# Designing a minibinder against alkyl hydroperoxide reductase E

The binder covers a surface of alkyl hydroperoxide reductase E built from loops and helices. At its centre, a largely hydrophobic loop runs into the start of a helix. Aromatic and acidic side chains lie on one flank, and arginines and a polar loop on the other.

Target sequence: MGMTHASPRTALTGQPAPDFTLPSSGGDPVTLSSYRGHKNVVLVFYPLDFSPVCSMQLPEYSGRQDDFGDAGAVVLGVNRDSVYAHRAWAAEYGIEVPLLADMNLKVAHEYGVAIDERGTSQRAVFVIDREGVVRFEYVEEKTGDYTLRPEQVLAKVREL

Starting minibinder, 69 residues: SDEEEEEEAEAVKAEYRYFIGRFEEKGKHEYAEQLREVIAKMDANPAFLRAVLATAEPLMAYLLELVQQ

Structures and outcomes alike are computed: a modelled interface, rather than an experiment, settles each answer.

The binder meets the target through its helices 2 and 3. Each variant is compared with the parent sequence, the best design so far, and its substitutions are carried forward only if it improves on that parent.

## Q34→Y and E65→M

Q34, in helix 2, rests on target P52 and M56. E65, in helix 3, forms a salt bridge with target R118 and a hydrogen bond with target T143. Is predicted binding increased, decreased or unchanged?

Prediction: Decreased. Y34 gains hydrogen bonds to target S55 and the target F50 backbone, while M65 only packs against its old partners. Losing the glutamate's polar bonds may outweigh the tyrosine's gains, though the two effects are not separated.

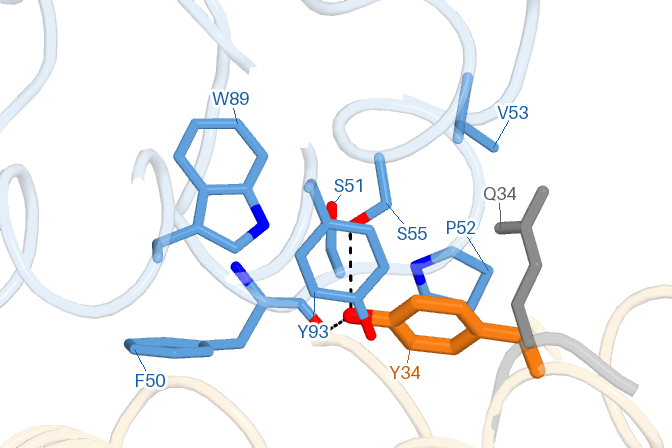
Q34→Y near target F50, S55 and Y93, with the old side chain gray, the new one orange and target residues blue. Each close-up shows one of several predicted models, with close polar atoms joined by dashes; only those that persist from model to model count as bonds in the text.

## L35→F and F48→K

L35, in helix 2, touches target P52, and F48, in helix 3, lies against target F50, E92 and Y93. Is modelled binding better after these substitutions, or not?

Prediction: Not. It is far worse, and the binder cannot be placed reliably. Putting a charge among aromatic rings is a likely cost, and F35 may also crowd the proline.

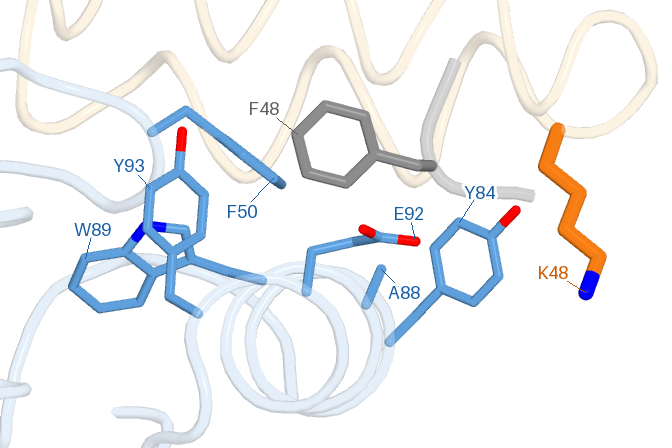
F48→K, laid onto the parent's pose, near target F50, E92 and Y93.

## L63→K and Q69→R

L63, in helix 3, contacts target P52. The terminal Q69 touches target K142 and hydrogen-bonds to target T143 and the G144 backbone. Is this pair expected to be favourable or unfavourable for binding?

Prediction: Strongly unfavourable. No dependable arrangement emerges. Lysine may suit the nonpolar proline poorly, and R69 could be repelled by target K142.

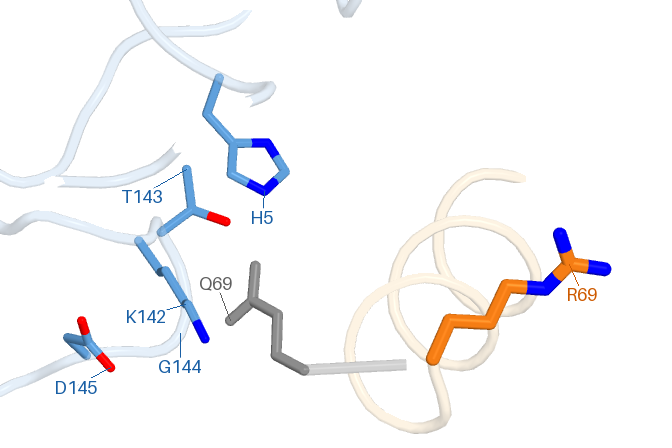
Q69→R, overlaid on the parent's pose, beside target K142, T143 and D145.

## P58→D, L59→F, Y62→R and Q69→R

In helix 3, P58 meets target L48, and L59 meets target F50 and S51. Y62 nestles among target P47, L48, S51 and T143, hydrogen-bonding to target R123 and the T143 backbone. Q69 holds the target's K142–G144 loop. Does this variant weaken or strengthen the modelled association?

Prediction: Weakens it greatly, leaving the binder's position uncertain. Plausible causes include a charge beside target L48 and an arginine facing target R123, but no substitution can be singled out.

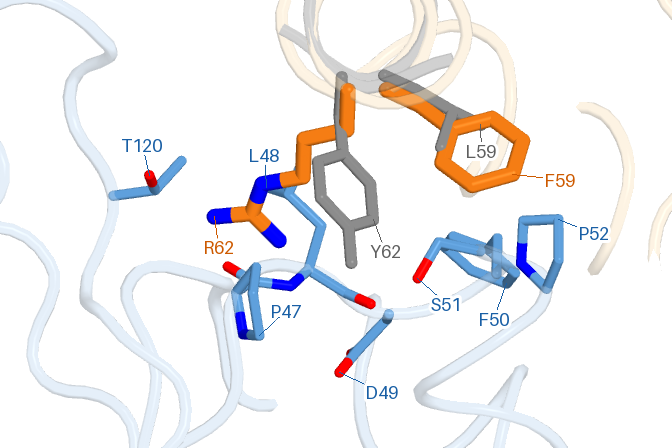
Y62→R and L59→F, laid onto the parent's pose, near target P47, L48, F50 and S51.

## P58→A and Q69→A

P58 sits against target L48, and Q69 reaches target K142, T143 and G144. Classify the effect on predicted binding as increased, decreased or unchanged.

Prediction: About unchanged, so the parent stays. A58 still meets target L48, while A69 makes no lasting contact. The terminal hydrogen bonds therefore look dispensable, unless A58 offsets their loss.

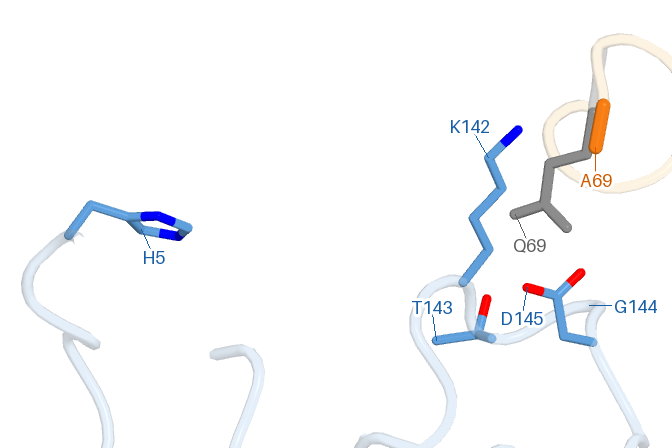
Q69→A beside target K142, T143 and G144.

## E8→M, V38→M, T55→K and Y62→Q

E8, in helix 1, has no stable target contact. V38, in helix 2, grazes target F50 and Y93, and T55, in helix 3, grazes target F50, D81 and A85. Y62 spans target P47, L48, R123 and T143. Is computed binding better afterwards, or not?

Prediction: Not. It is much worse, with no trustworthy structure. Removing the well-connected tyrosine ring is one likely contributor among the four changes.

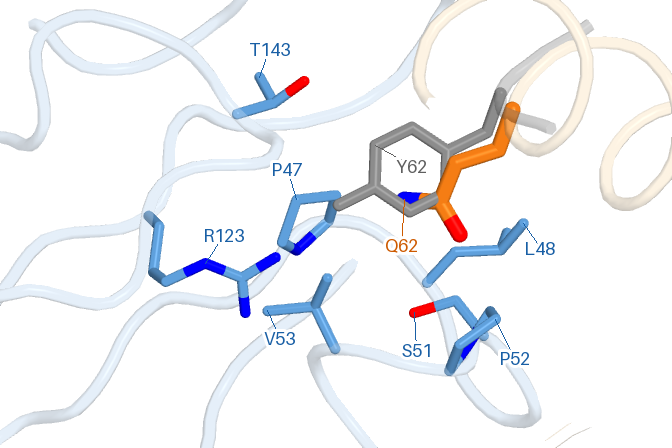
Y62→Q among target P47, L48, R123 and T143.

## K41→E and A47→H

K41, in helix 2, lies along target E92 and Y93, forming a salt bridge with the glutamate. A47, in helix 3, brushes target Y84 and A88. State whether the pair is favourable or unfavourable for predicted binding.

Prediction: Very unfavourable. The model finds no convincing placement. Charge reversal probably turns attraction to target E92 into repulsion, although the bulkier H47 may contribute.

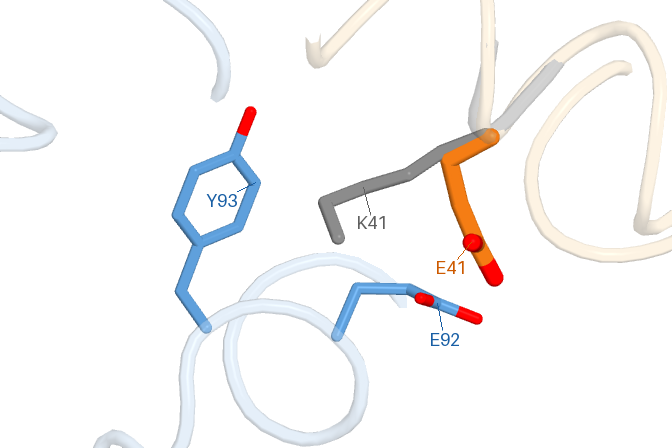
K41→E, overlaid on the parent's pose, facing target E92 and Y93.

## L59→V and Y62→W

L59 covers target F50 and S51, while Y62 hydrogen-bonds to target R123 and the T143 backbone. Does this variant weaken or strengthen the predicted association?

Prediction: Weakens it greatly. W62 keeps similar packing and bonds to target T143, but not to target R123. V59 trades its old partners for target L48, and binder L66 leaves target P52. Keeping these positions hydrophobic and aromatic is apparently insufficient: shape seems to matter too.

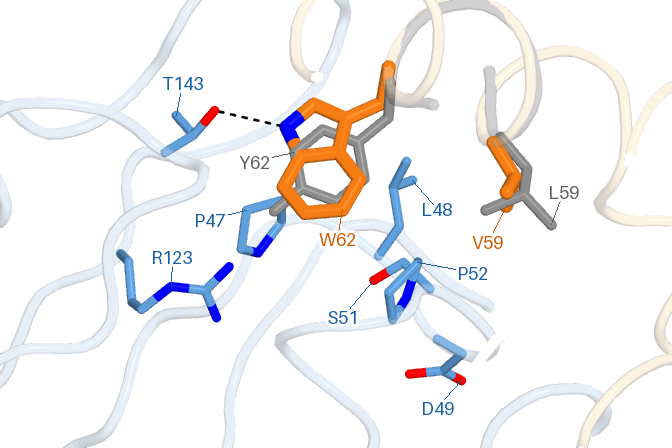
Y62→W and L59→V near target L48, S51, R123 and T143.

## E37→I and P58→L

E37, in helix 2, only skims target Y93, and P58 contacts target L48. Is modelled binding increased, decreased or unchanged?

Prediction: Increased, and both substitutions enter the parent sequence. I37 settles against target Y93, while L58 keeps target L48 and reaches target R80. Broader nonpolar packing on both helices is the likely benefit, with each substitution's share unknown.

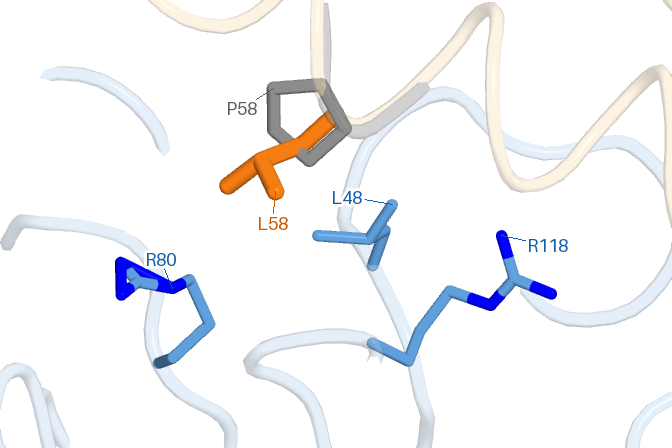
P58→L near target L48, R80 and R118.

## Y31→E, F48→H, R50→Y and V52→T

Y31, in helix 2, covers target P52 and V53 and hydrogen-bonds to the target G144 backbone. In helix 3, F48 and V52 both contact target F50, while R50 brushes target Y84. Is predicted binding better after these changes, or not?

Prediction: Not. It is far worse, and the binding geometry is unresolved. Three packing residues become more polar together, which probably undermines the hydrophobic centre.

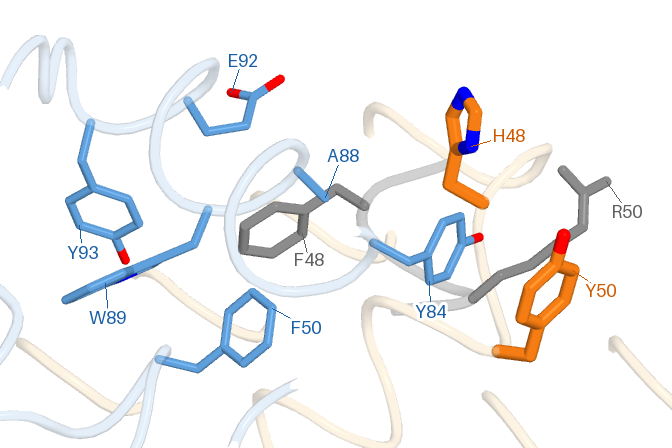
R50→Y and F48→H, laid onto the parent's pose, near target F50, Y84 and Y93.

## T55→Q and Y62→E

T55 lightly touches target F50 and D81. Y62 fills the space among target P47, L48, S51 and T143. Are these substitutions expected to be favourable or unfavourable for binding?

Prediction: Strongly unfavourable. Q55 hydrogen-bonds to target D81, and E62 gains a hydrogen bond to target S51 and a salt bridge with target R123. However, the ring's packing disappears, and binder I37 loses target Y93. New polar bonds, which carry the cost of shedding water, apparently cannot compensate.

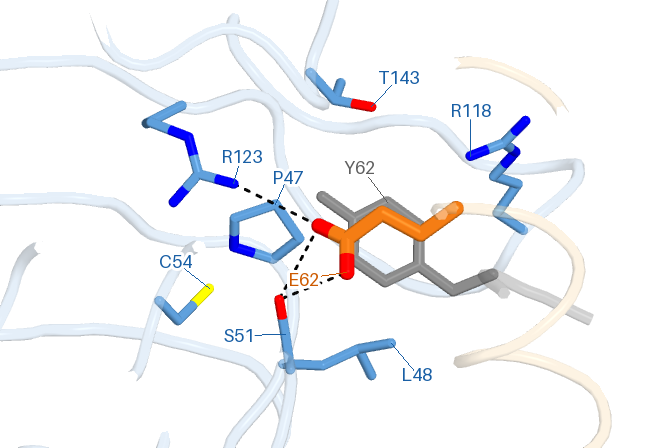
Y62→E near target L48, S51 and R123.

## K41→R and L66→S

K41 rests on target E92 and Y93, bonding to the glutamate's side chain and backbone. L66, in helix 3, contacts target P52. Does this variant weaken or strengthen the computed association?

Prediction: Weakens it sharply. R41 preserves the lysine's interactions, but S66 leaves the proline and merely grazes target G144. Lost leucine packing is the likelier cause, although it is not tested alone.

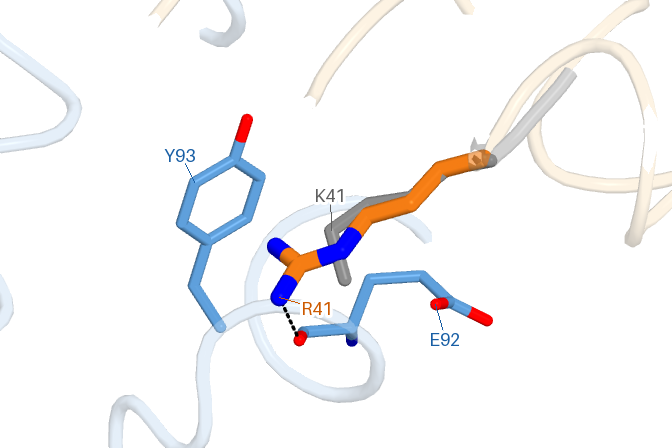
K41→R beside target E92 and Y93.

## A51→H and E65→W

A51, in helix 3, fits against target F50 and Y84. E65 pairs with target R118 and hydrogen-bonds to target T143. Classify predicted binding as increased, decreased or unchanged.

Prediction: Greatly decreased, with no reliable complex to inspect. Histidine may be too large for the alanine's space, and tryptophan cannot supply the salt bridge.

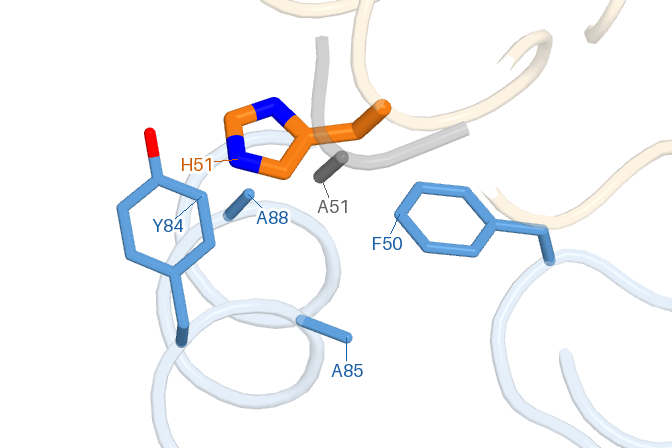
A51→H near target F50, Y84, A85 and A88.

## V38→Y and E65→H

V38 makes only glancing contact with target F50 and Y93, and E65 engages target R118 and T143. Is modelled binding better after this pair, or not?

Prediction: Not. It is much worse. Y38 packs more fully and hydrogen-bonds to target W89 and the S51 backbone. H65 hydrogen-bonds to target R118 without a salt bridge, and binder Q34, I37 and N45 each lose some packing. The missing charge, or displacement by the tyrosine, may be responsible.

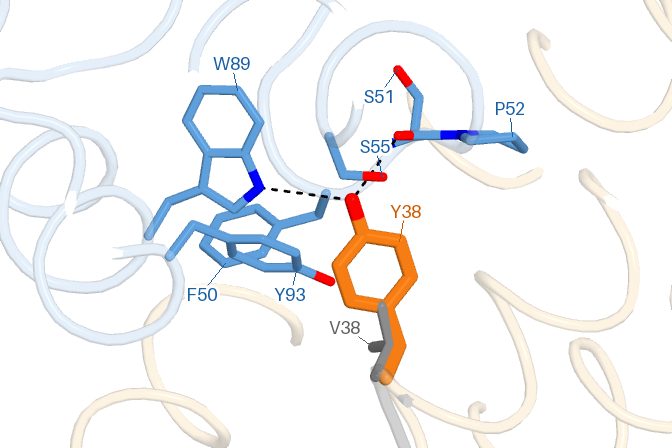
V38→Y among target F50, S51, W89 and Y93.

## K41→Y, A51→Q, Y62→K and L63→F

K41 pairs with target E92, A51 adjoins target F50 and Y84, Y62 bonds to target R123, and L63 touches target P52. State whether this set is favourable or unfavourable for predicted binding.

Prediction: Very unfavourable. The binder has no well-defined position. Removing a salt bridge, enlarging two packed residues and placing lysine near target R123 could all contribute.

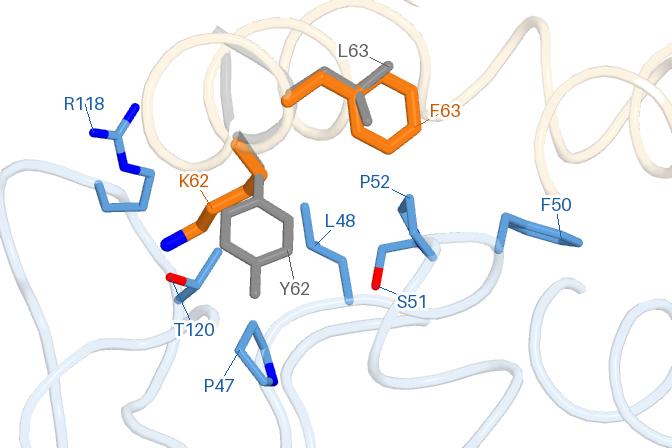
Y62→K and L63→F, overlaid on the parent's pose, near target P47, L48, S51 and P52.

## V38→I and E65→P

V38 skims target F50 and Y93, while E65 bonds to target R118 and T143. Does this variant weaken or strengthen the modelled association?

Prediction: Weakens it greatly. I38 stays in loose contact, P65 keeps only packing with target R118, and binder Y31 and L66 lose target P52. Proline lacks both the charge and a backbone NH, so it may distort helix 3 as well as remove the salt bridge.

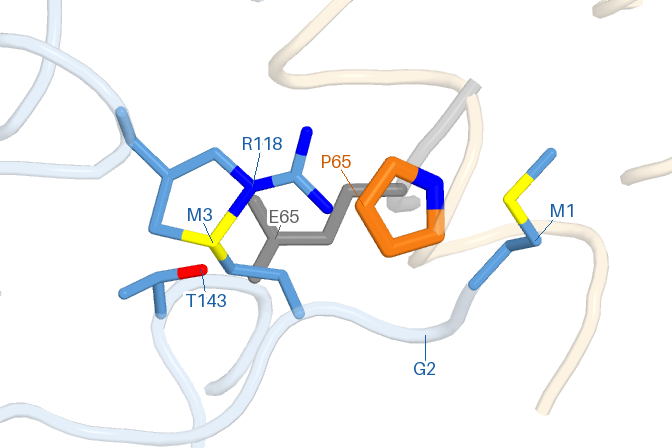
E65→P near target R118 and T143.

## Y31→W, V38→L, A47→V and L63→V

Y31 covers target P52 and V53 and bonds to the target G144 backbone. V38 grazes target F50 and Y93, A47 brushes target Y84 and A88, and L63 rests on target P52. Is predicted binding increased, decreased or unchanged?

Prediction: Increased, and all four join the parent sequence. W31 lies across target P52, V53 and G144 without the hydrogen bond, while the other three touch the target only lightly. Binder Q34 gains target S55 and binder F48 gains target A88, though binder E65 and Q69 lose hydrogen bonds to target T143. A better overall fit is plausible, but the contacts do not identify a single cause.

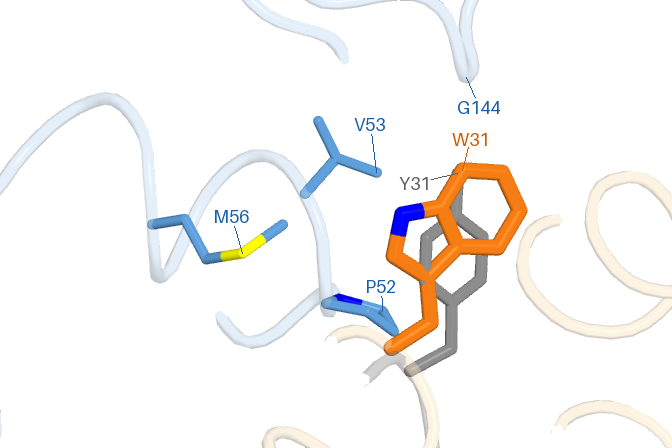
Y31→W beside target P52, V53, M56 and G144.

## F23→S and R50→F

F23, in helix 1, just reaches target P52, and R50 just reaches target Y84. Is computed binding better after these substitutions, or not?

Prediction: Not. It is worse. S23 has no lasting target contact, binder F50 still only brushes target Y84, and binder W31 loses target P52. F23 may help hold the interface side chains in place.

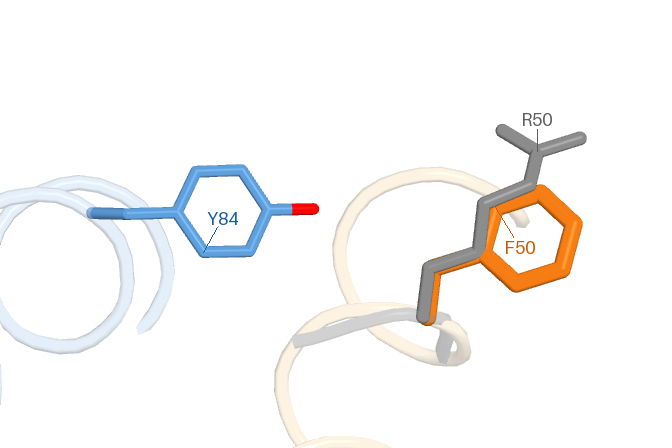
R50→F beside target Y84.

## The resulting design

The best design carries Y31→W, E37→I, V38→L, A47→V, P58→L and L63→V. It is predicted to bind far better than the start, and its interface is modelled with confidence.

Final sequence: SDEEEEEEAEAVKAEYRYFIGRFEEKGKHEWAEQLRILIAKMDANPVFLRAVLATAELLMAYVLELVQQ

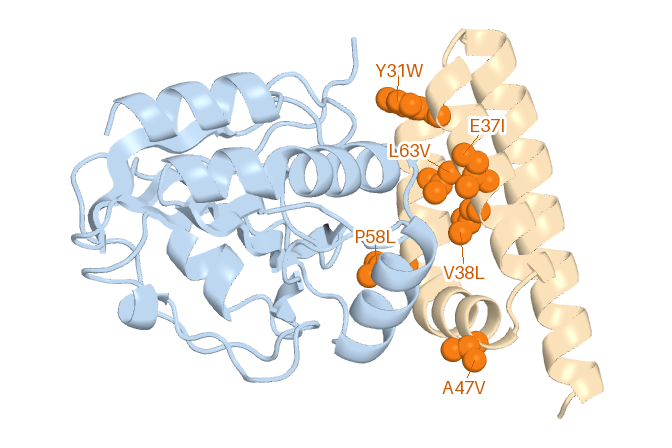
The final complex, with the target pale blue, the binder pale orange and side chains that differ from the start as orange spheres.

## What this target wants from a binder

The predictions favour broad nonpolar coverage. Binder W31, L35 and L66 surround target P52, and binder F48, V52 and L59 surround target F50. Binder I37 and L58 extend the packing to target Y93, L48 and R80. Because every variant combines substitutions, preferences at single positions remain inferences.

They also favour tyrosine at binder position 62, where it combines ring packing with hydrogen bonds to target R123 and T143. Every variant replacing it fares far worse. On the flanks, they favour a positive side chain at binder position 41, facing target E92, and glutamate at 65, facing target R118. Binder position 51 seems best kept small, while the terminal glutamine appears less important.

The predictions argue against polar or charged replacements in the hydrophobic centre, removing either salt bridge, proline at binder position 65, and giving up established packing for extra hydrogen bonds.